The target was a putative periplasmic or secreted lipoprotein from Beggiatoa.

Target sequence: MPPVPALSALEVIRKFQRLGWVIRRQTGSHIMMNKVGHPALLVVPNHPEVARGTLRGLIRVAGLTVEEFIKA

Starting minibinder: DNLSPEERAARRALFRLVMAAARRVLADEVRRVRRRAREELGAGPTDPGVQRKIRRELREFAESVVELHEHHFGPEAGARAAAYLRALQ

Folding the sequences together gives this model.
């Protein structure tokens, strides 16, 4: 199982967008995304580096493996 | 709706994952606000400006989470999110 990468908020959002997630709300500190057919929200912190534990949680909420997320 | 007990349990588990992930983000943001205030301004955690910024962040976060759950998943989901966030206070 590959380790969770160190990515910026922008990189994280772009990967989730390629996987079908859409931005629904953006505040100064958070971006919130959802996906049609998936009954969950992603809350992405707007940081230059997203903590790996936080990203692991987002990947789990999205129903993805780390590998699927990395390949996006 | 006519969800089976298993489907309903899965929906509750996913909601808890969503809210746990959201709490982690919020807690990290509060820590970042406090760290920045200390490092850039010499302001401690009881400084009124720091506390105002944290209260604003908490309010905006809670409003966004509740509104998005209600809008996309219905009024019961919104109410559940609101109750969960109140229990943090």

All structures and binding changes here come from a computational model's assessment of each interface, not from measurement.

The first mutant, L14->K + V25->I, altered the binder's first helix, where L14 lay against target P39 and A40, and V25 against target H30, V43 and P45. Predicted affinity fell, and the starting design remained the running best. Both new residues kept the old partners, while K14 added a hydrogen bond to the backbone of target V61 and I25 reached target T54, which binder R24 no longer touched. A charge in nonpolar surroundings or crowding at position 25 may have outweighed these additions.

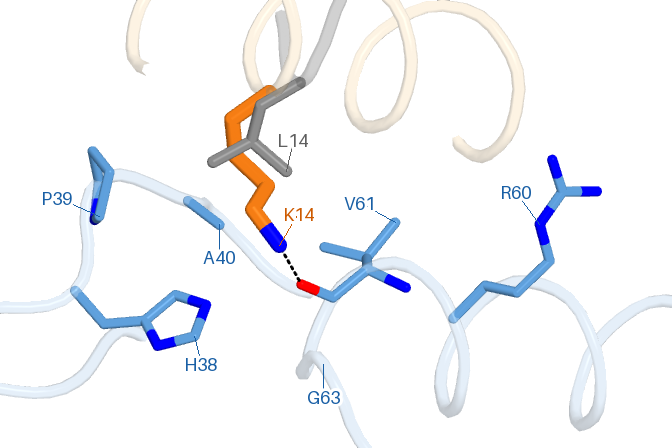
L14->K beside target H38, P39, A40, R60 and V61, with the old side chain in gray, the new one in orange and target residues in blue. Throughout, dashed lines are the polar contacts of just the one model drawn; some don't hold up in repeat predictions, and the text doesn't count them.

F61->V, on the second helix, replaced an aromatic ring that rested on target H30, M32 and V43. The modelled interaction got much stronger, and this mutant became the running best. The valine retained H30 and M32 but gave up V43, and binder D28 gained a hydrogen bond to target T54. The smaller side chain plausibly let the binder settle into a better position on the target's strands.

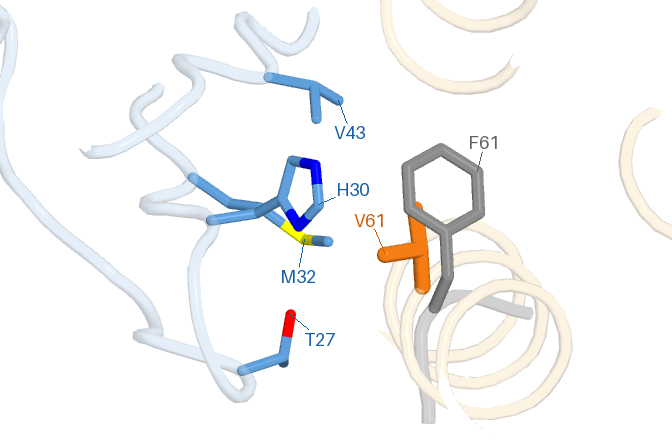
Binder F61->V facing target T27, H30, M32 and V43.

E70->R reversed the charge of a second-helix residue that had no lasting contact with the target. Predicted affinity was essentially unchanged, and the edit was not kept. The arginine found no partner either. Binder V61 lost its contact with target M32, and binder E67 its salt bridge to target R25, apparently at little cost.

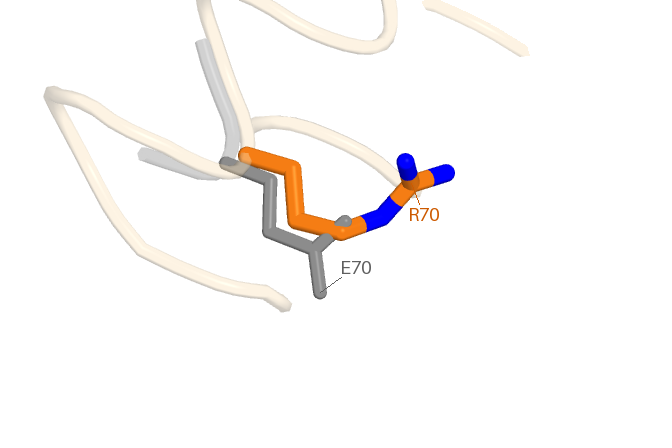
E70->R, with no target residue near enough to be shown.

In R11->E + V18->L, both edits lay on the first helix, where R11 touched target P39 and V18 sat against target A40, L41 and V61. Predicted affinity fell sharply. The binder could no longer be placed reliably, so there were no new contacts to interpret. Leucine may have been too long for its site, or the charge reversal may have been unfavorable, but the two effects could not be separated.

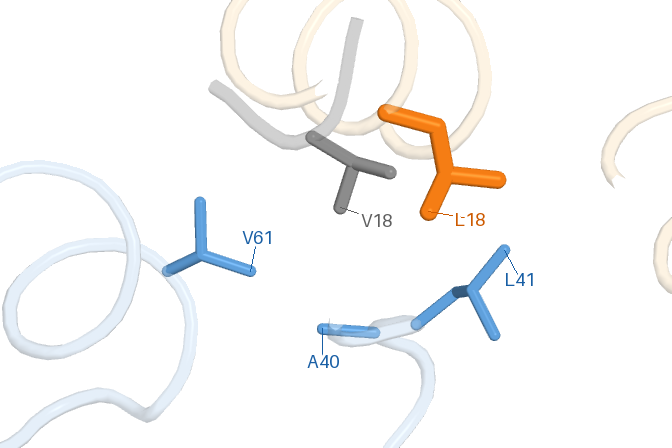
V18->L next to target A40, L41 and V61.

V61->Y + L68->W put large aromatic residues on the second helix. Binder V61 had contacted target H30 and M32, and L68 had lain across target R25, M32 and L41. The modelled interaction became far weaker, and no dependable arrangement of the complex emerged. Crowding was a likely cause, in keeping with the earlier advantage of valine over phenylalanine at position 61, although the tryptophan could also have been responsible.

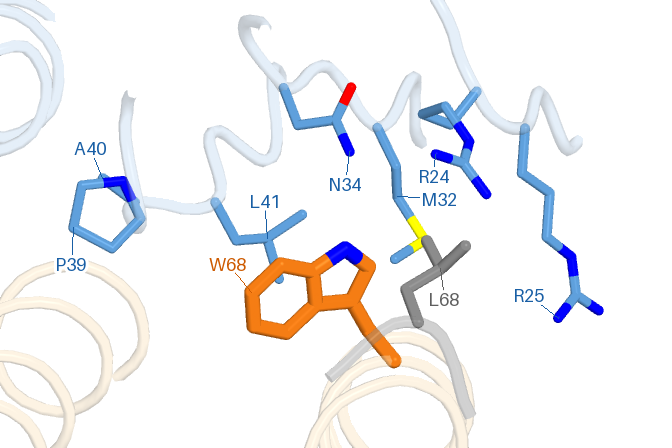
L68->W among target R24, R25, M32, N34 and L41.

On the same helix, E60->L + V65->W changed a glutamate that only grazed target T27 and G28 and a valine that met target M32 and L41. A steep fall in predicted affinity followed. The binder's position was left uncertain. One reasonable reading is that an indole ring could not fit where a compact valine had met the target, though the loss of the charge at position 60 may have contributed.

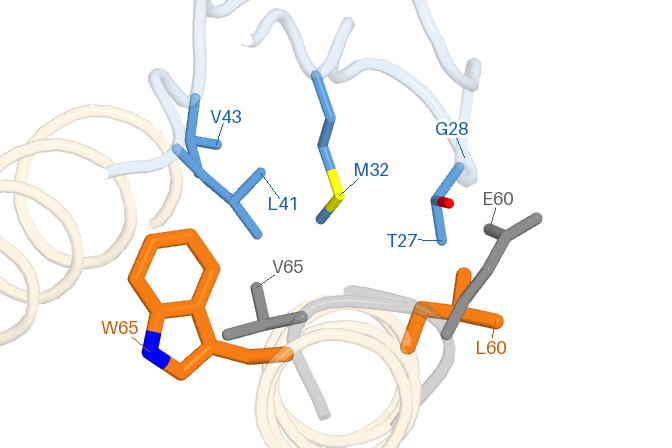
V65->W and E60->L with target T27, G28, M32, L41 and V43.

L14->K + V18->I returned to the first helix. In the running best, L14 touched target H38, P39, A40 and V61, and V18, a turn away, touched target A40, L41 and V61. The modelled interaction weakened greatly, and the model offered no trustworthy binding geometry. This largely nonpolar patch may have tolerated neither a charge nor extra bulk, but neither edit was tested alone.

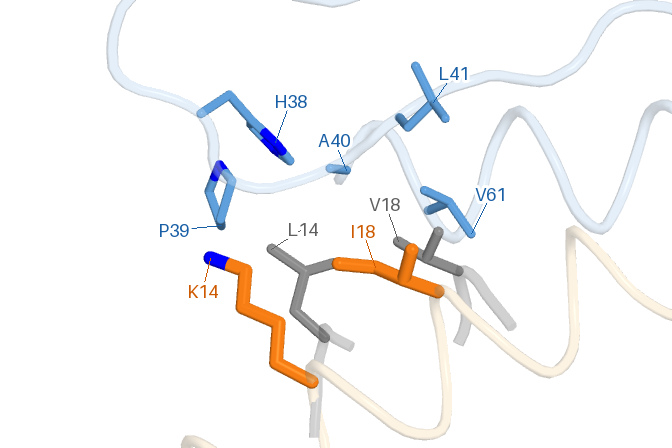
V18->I and L14->K near target H38, P39, A40, L41 and V61.

The single edit S64->D replaced a small polar residue on the second helix that lay against target R25 and M32. Predicted affinity dropped a long way, and the running best stood. The aspartate formed a salt bridge with target R25 and a hydrogen bond with target H30, and binder F73 reached target L41. However, binder positions 61 and 64 both lost target M32, V18 lost target L41, and E29 lost target H30. The new polar bonds perhaps failed to repay the lost packing and the cost of stripping water from a carboxylate.

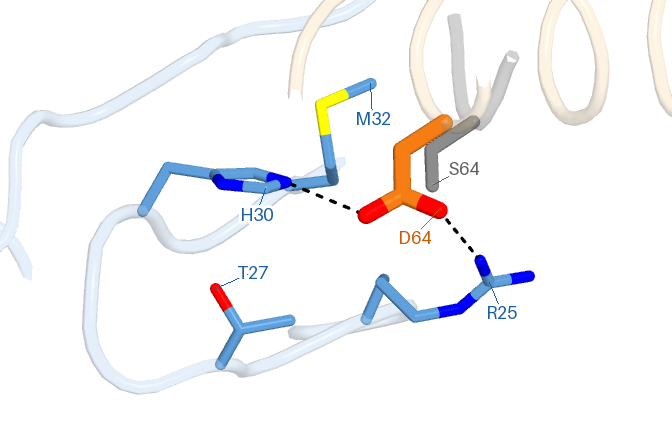
S64->D beside target R25, T27, H30 and M32.

A21->V + S64->D combined that replacement of the serine next to target R25 and M32 with an edit to a first-helix alanine that just brushed target G57 and V61. Predicted affinity rose, and both edits entered the running best. V21 fitted against G57 and L58 of the target's helix, D64 again bonded to target R25 and H30, and binder F73 gained target L41. Binder V18 drew away from target A40 and L41, and binder R24 from target T54. Since the aspartate alone had been harmful, the valine accounted for the reversal, probably by filling the space that glycine leaves on a helix surface. Whether D64 helped once V21 was present remained unknown.

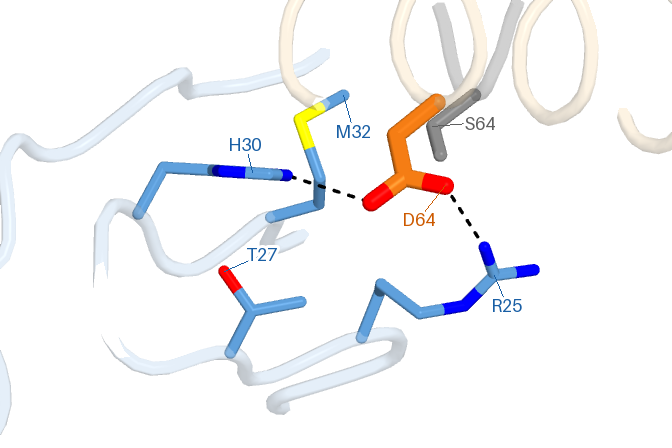
S64->D in the mutant that also carried A21->V, shown with target R25, T27, H30 and M32.

A27->R placed a long, positively charged side chain at a first-helix position with no persistent target contact. The modelled interaction stayed about as strong, and the running best was left as it was. R27 did not engage the target, which probably explained the small effect, although binder R24 regained its contact with target T54.

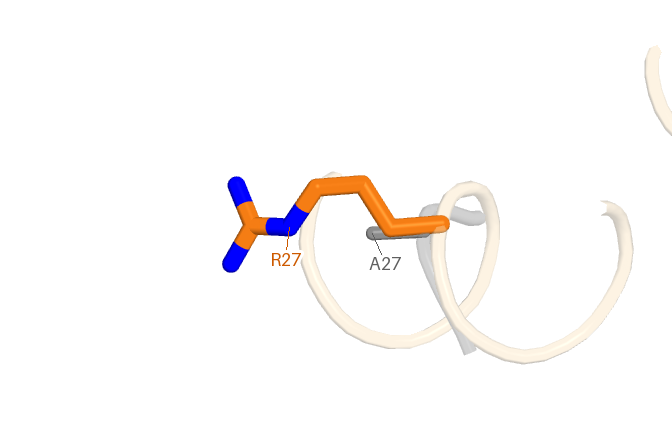
A27->R, with no target residue within drawing distance.

A62->E + F73->Y edited the second helix, where A62 had no regular partner on the target and F73 rested on target loop residues P39, A40 and L41. The modelled interaction got weaker, and the pair was dropped. Y73 preserved those contacts and added a hydrogen bond to the backbone of target A40, which binder V18 also touched again, while E62 stayed out of the interface. The contacts did not explain the decline. Burial of the hydroxyl or an effect of the glutamate on the binder's fold were possibilities.

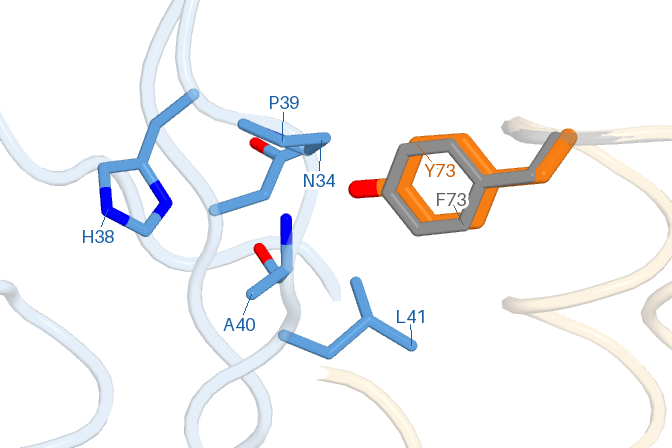
F73->Y alongside target N34, H38, P39, A40 and L41.

L14->M + R24->A changed two first-helix residues, a leucine touching target P39, A40 and V61 and an arginine lying against target G53. Predicted affinity went down. M14 held on to target A40 and V61 but missed P39, and A24 made only glancing contact with target T54. Each edit thinned the packing, so either could have caused the loss.

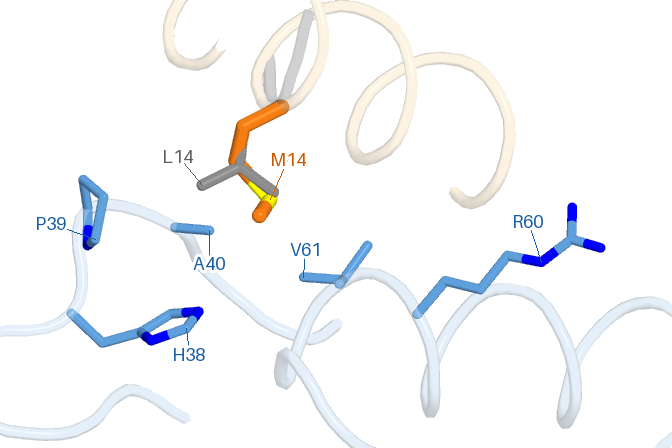
L14->M with target H38, P39, A40, R60 and V61.

In R11->S + L17->N, short polar residues replaced the arginine that touched target P39 and a first-helix leucine that leaned on target R60 and V61. The result was a much weaker modelled interaction. S11 made no sustained contact, and N17 scarcely reached the leucine's former partners. The likely cost was lost nonpolar surface, which the long stem of an arginine can supply as a leucine does.

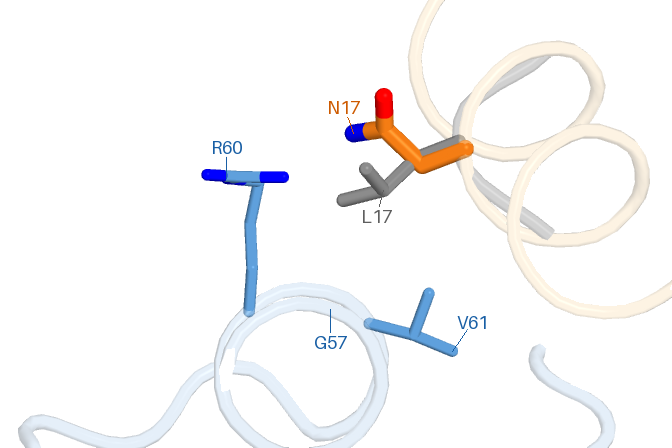
L17->N opposite target G57, R60 and V61.

V25->A trimmed the first-helix valine that sat on the target's strand residues V43 and P45. Predicted affinity fell heavily. Alanine reached only P45. Binder A22 picked up target V43 and V18 recovered target A40 and L41, but D64 no longer packed against target H30, nor F73 against target L41. As a lone edit, this showed the importance of V25, whose two methyl groups probably filled space that the shifted contacts could not make up for.

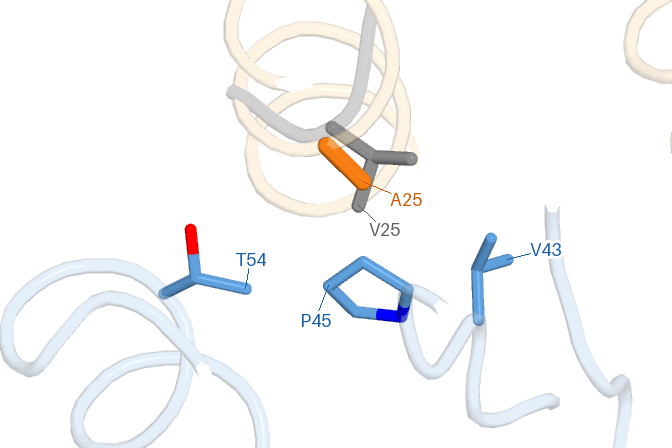
V25->A beside target V43, P45 and T54.

A27->R + L85->F involved residues on the first and third helices, neither in consistent contact with the target. The modelled interaction got stronger, and both edits were carried into the running best. The new side chains also stayed off the target, and the only contact gained was between binder V18 and target A40. Because A27->R alone had made little difference, the gain pointed to F85, by itself or together with R27. It may have adjusted how the binder's helices packed, but the contacts gave no clear explanation.

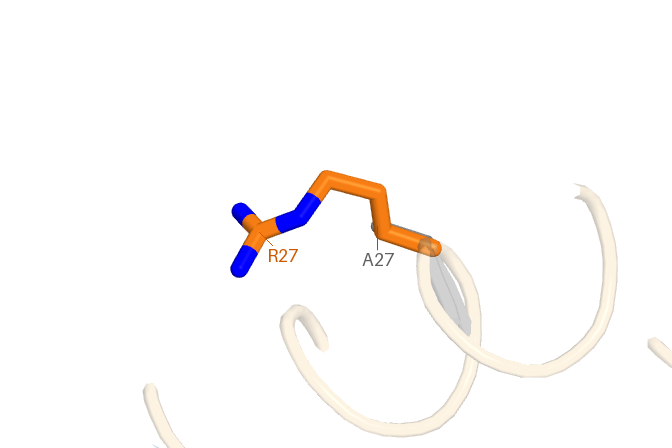
A27->R in the mutant that also carried L85->F, with no target residue close enough to appear.

A22->Y + V25->L enlarged two neighbors on the first helix, an alanine without a stable target contact and the valine on target V43 and P45. There was a large fall in predicted affinity. L25 kept both partners, and Y22 also pressed on V43. Binder R24 gained target T54, while V18 lost target A40. Two larger residues converging on V43 may have overfilled the site and displaced the helix.

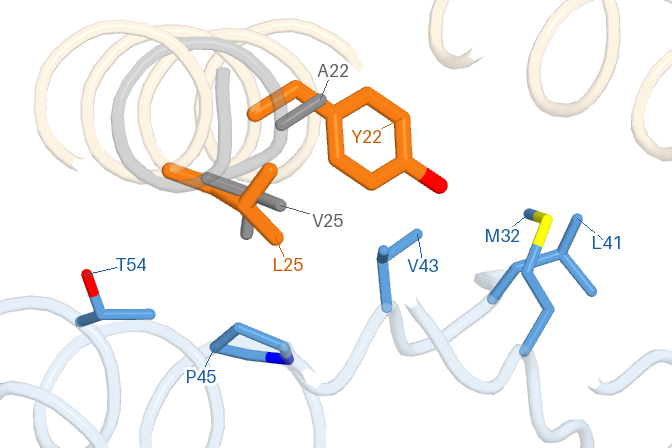
V25->L and A22->Y with target M32, L41, V43, P45 and T54.

H72->E replaced a second-helix histidine that was hydrogen-bonded to target N34. Predicted affinity held roughly level, and the histidine stayed in the running best. The glutamate maintained the bond to N34 and added a salt bridge to target R24. Surface ion pairs often yield little because water already solvates both charges well, and that may have applied here.

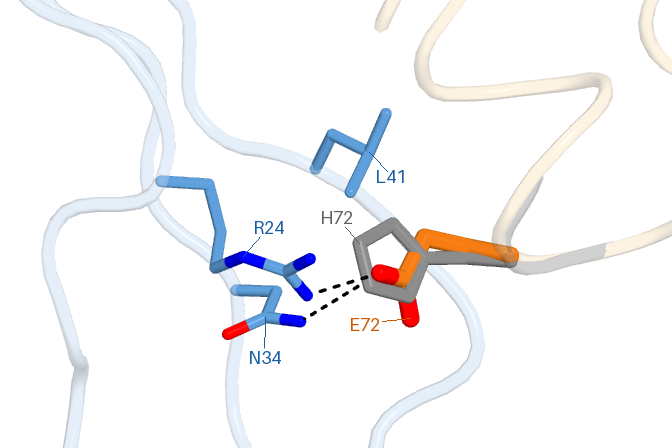
H72->E near target R24, N34 and L41.

E29->Q + R32->K altered the first-helix residues that met target H47, E29 through a hydrogen bond and R32 through packing. The strength of the modelled interaction hardly moved, and the edits were not retained. Q29 still bonded to H47 and also lay against it and target S29, while K32 touched H47 and bonded to the backbone of target N46. This polar region seemed to accept either pair of long, hydrogen-bonding side chains.

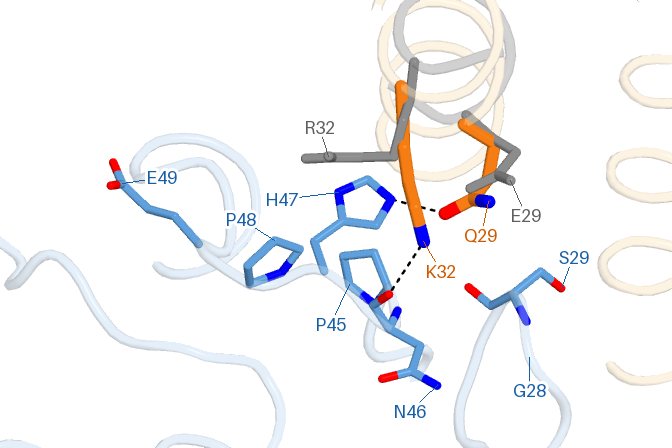
E29->Q and R32->K around target S29, P45, N46, H47 and P48.

The best design overall carried A21->V + A27->R + F61->V + S64->D + L85->F. Its predicted affinity was far above that of the starting design, and its interface was modelled with confidence.

Final sequence: DNLSPEERAARRALFRLVMAVARRVLRDEVRRVRRRAREELGAGPTDPGVQRKIRRELREVAEDVVELHEHHFGPEAGARAAAYFRALQ

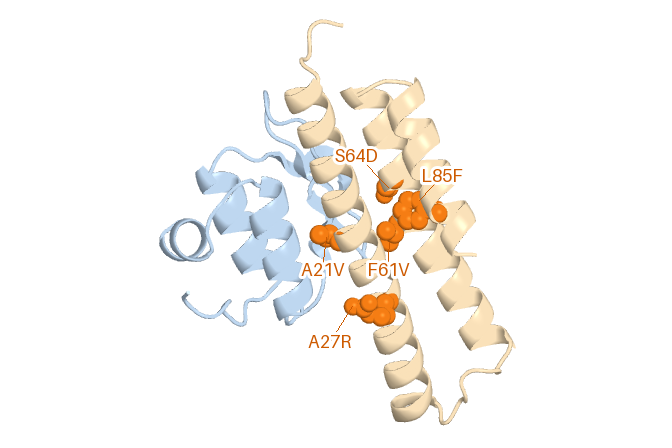
The whole final complex, with the target in pale blue, the binder in pale orange and the side chains that differ from the start as orange spheres.

For this target, the predictions favored two helices presenting closely fitted, mostly nonpolar side chains. The clearest preferences were for valine at three binder positions: 21 against target G57 and L58, 25 against target V43 and P45, and 61 against target H30. Alanine appeared too small at the first two, and phenylalanine too large at the third. Binder R11, L14, L17, V18 and F73 covered the target's P39 to L41 loop and the helix bearing R60 and V61, while binder V65 and L68 covered target M32.

Polar residues completed the modelled interface, with binder D28 at target T54, E29 and R32 at target H47, D64 and E67 at target R25, and H72 at target N34. Positions 29, 32 and 72 accepted other polar side chains, whereas D64 was tolerated only alongside V21. Away from the interface, F85 was favored in the presence of R27.

The predictions argued against large aromatics at binder positions 22, 61, 65 and 68, extra bulk at 18 and 25, and charged or polar replacements for L14 and L17, although most of that evidence came from paired edits. They rewarded a good fit of side-chain size more reliably than an added hydrogen bond or salt bridge.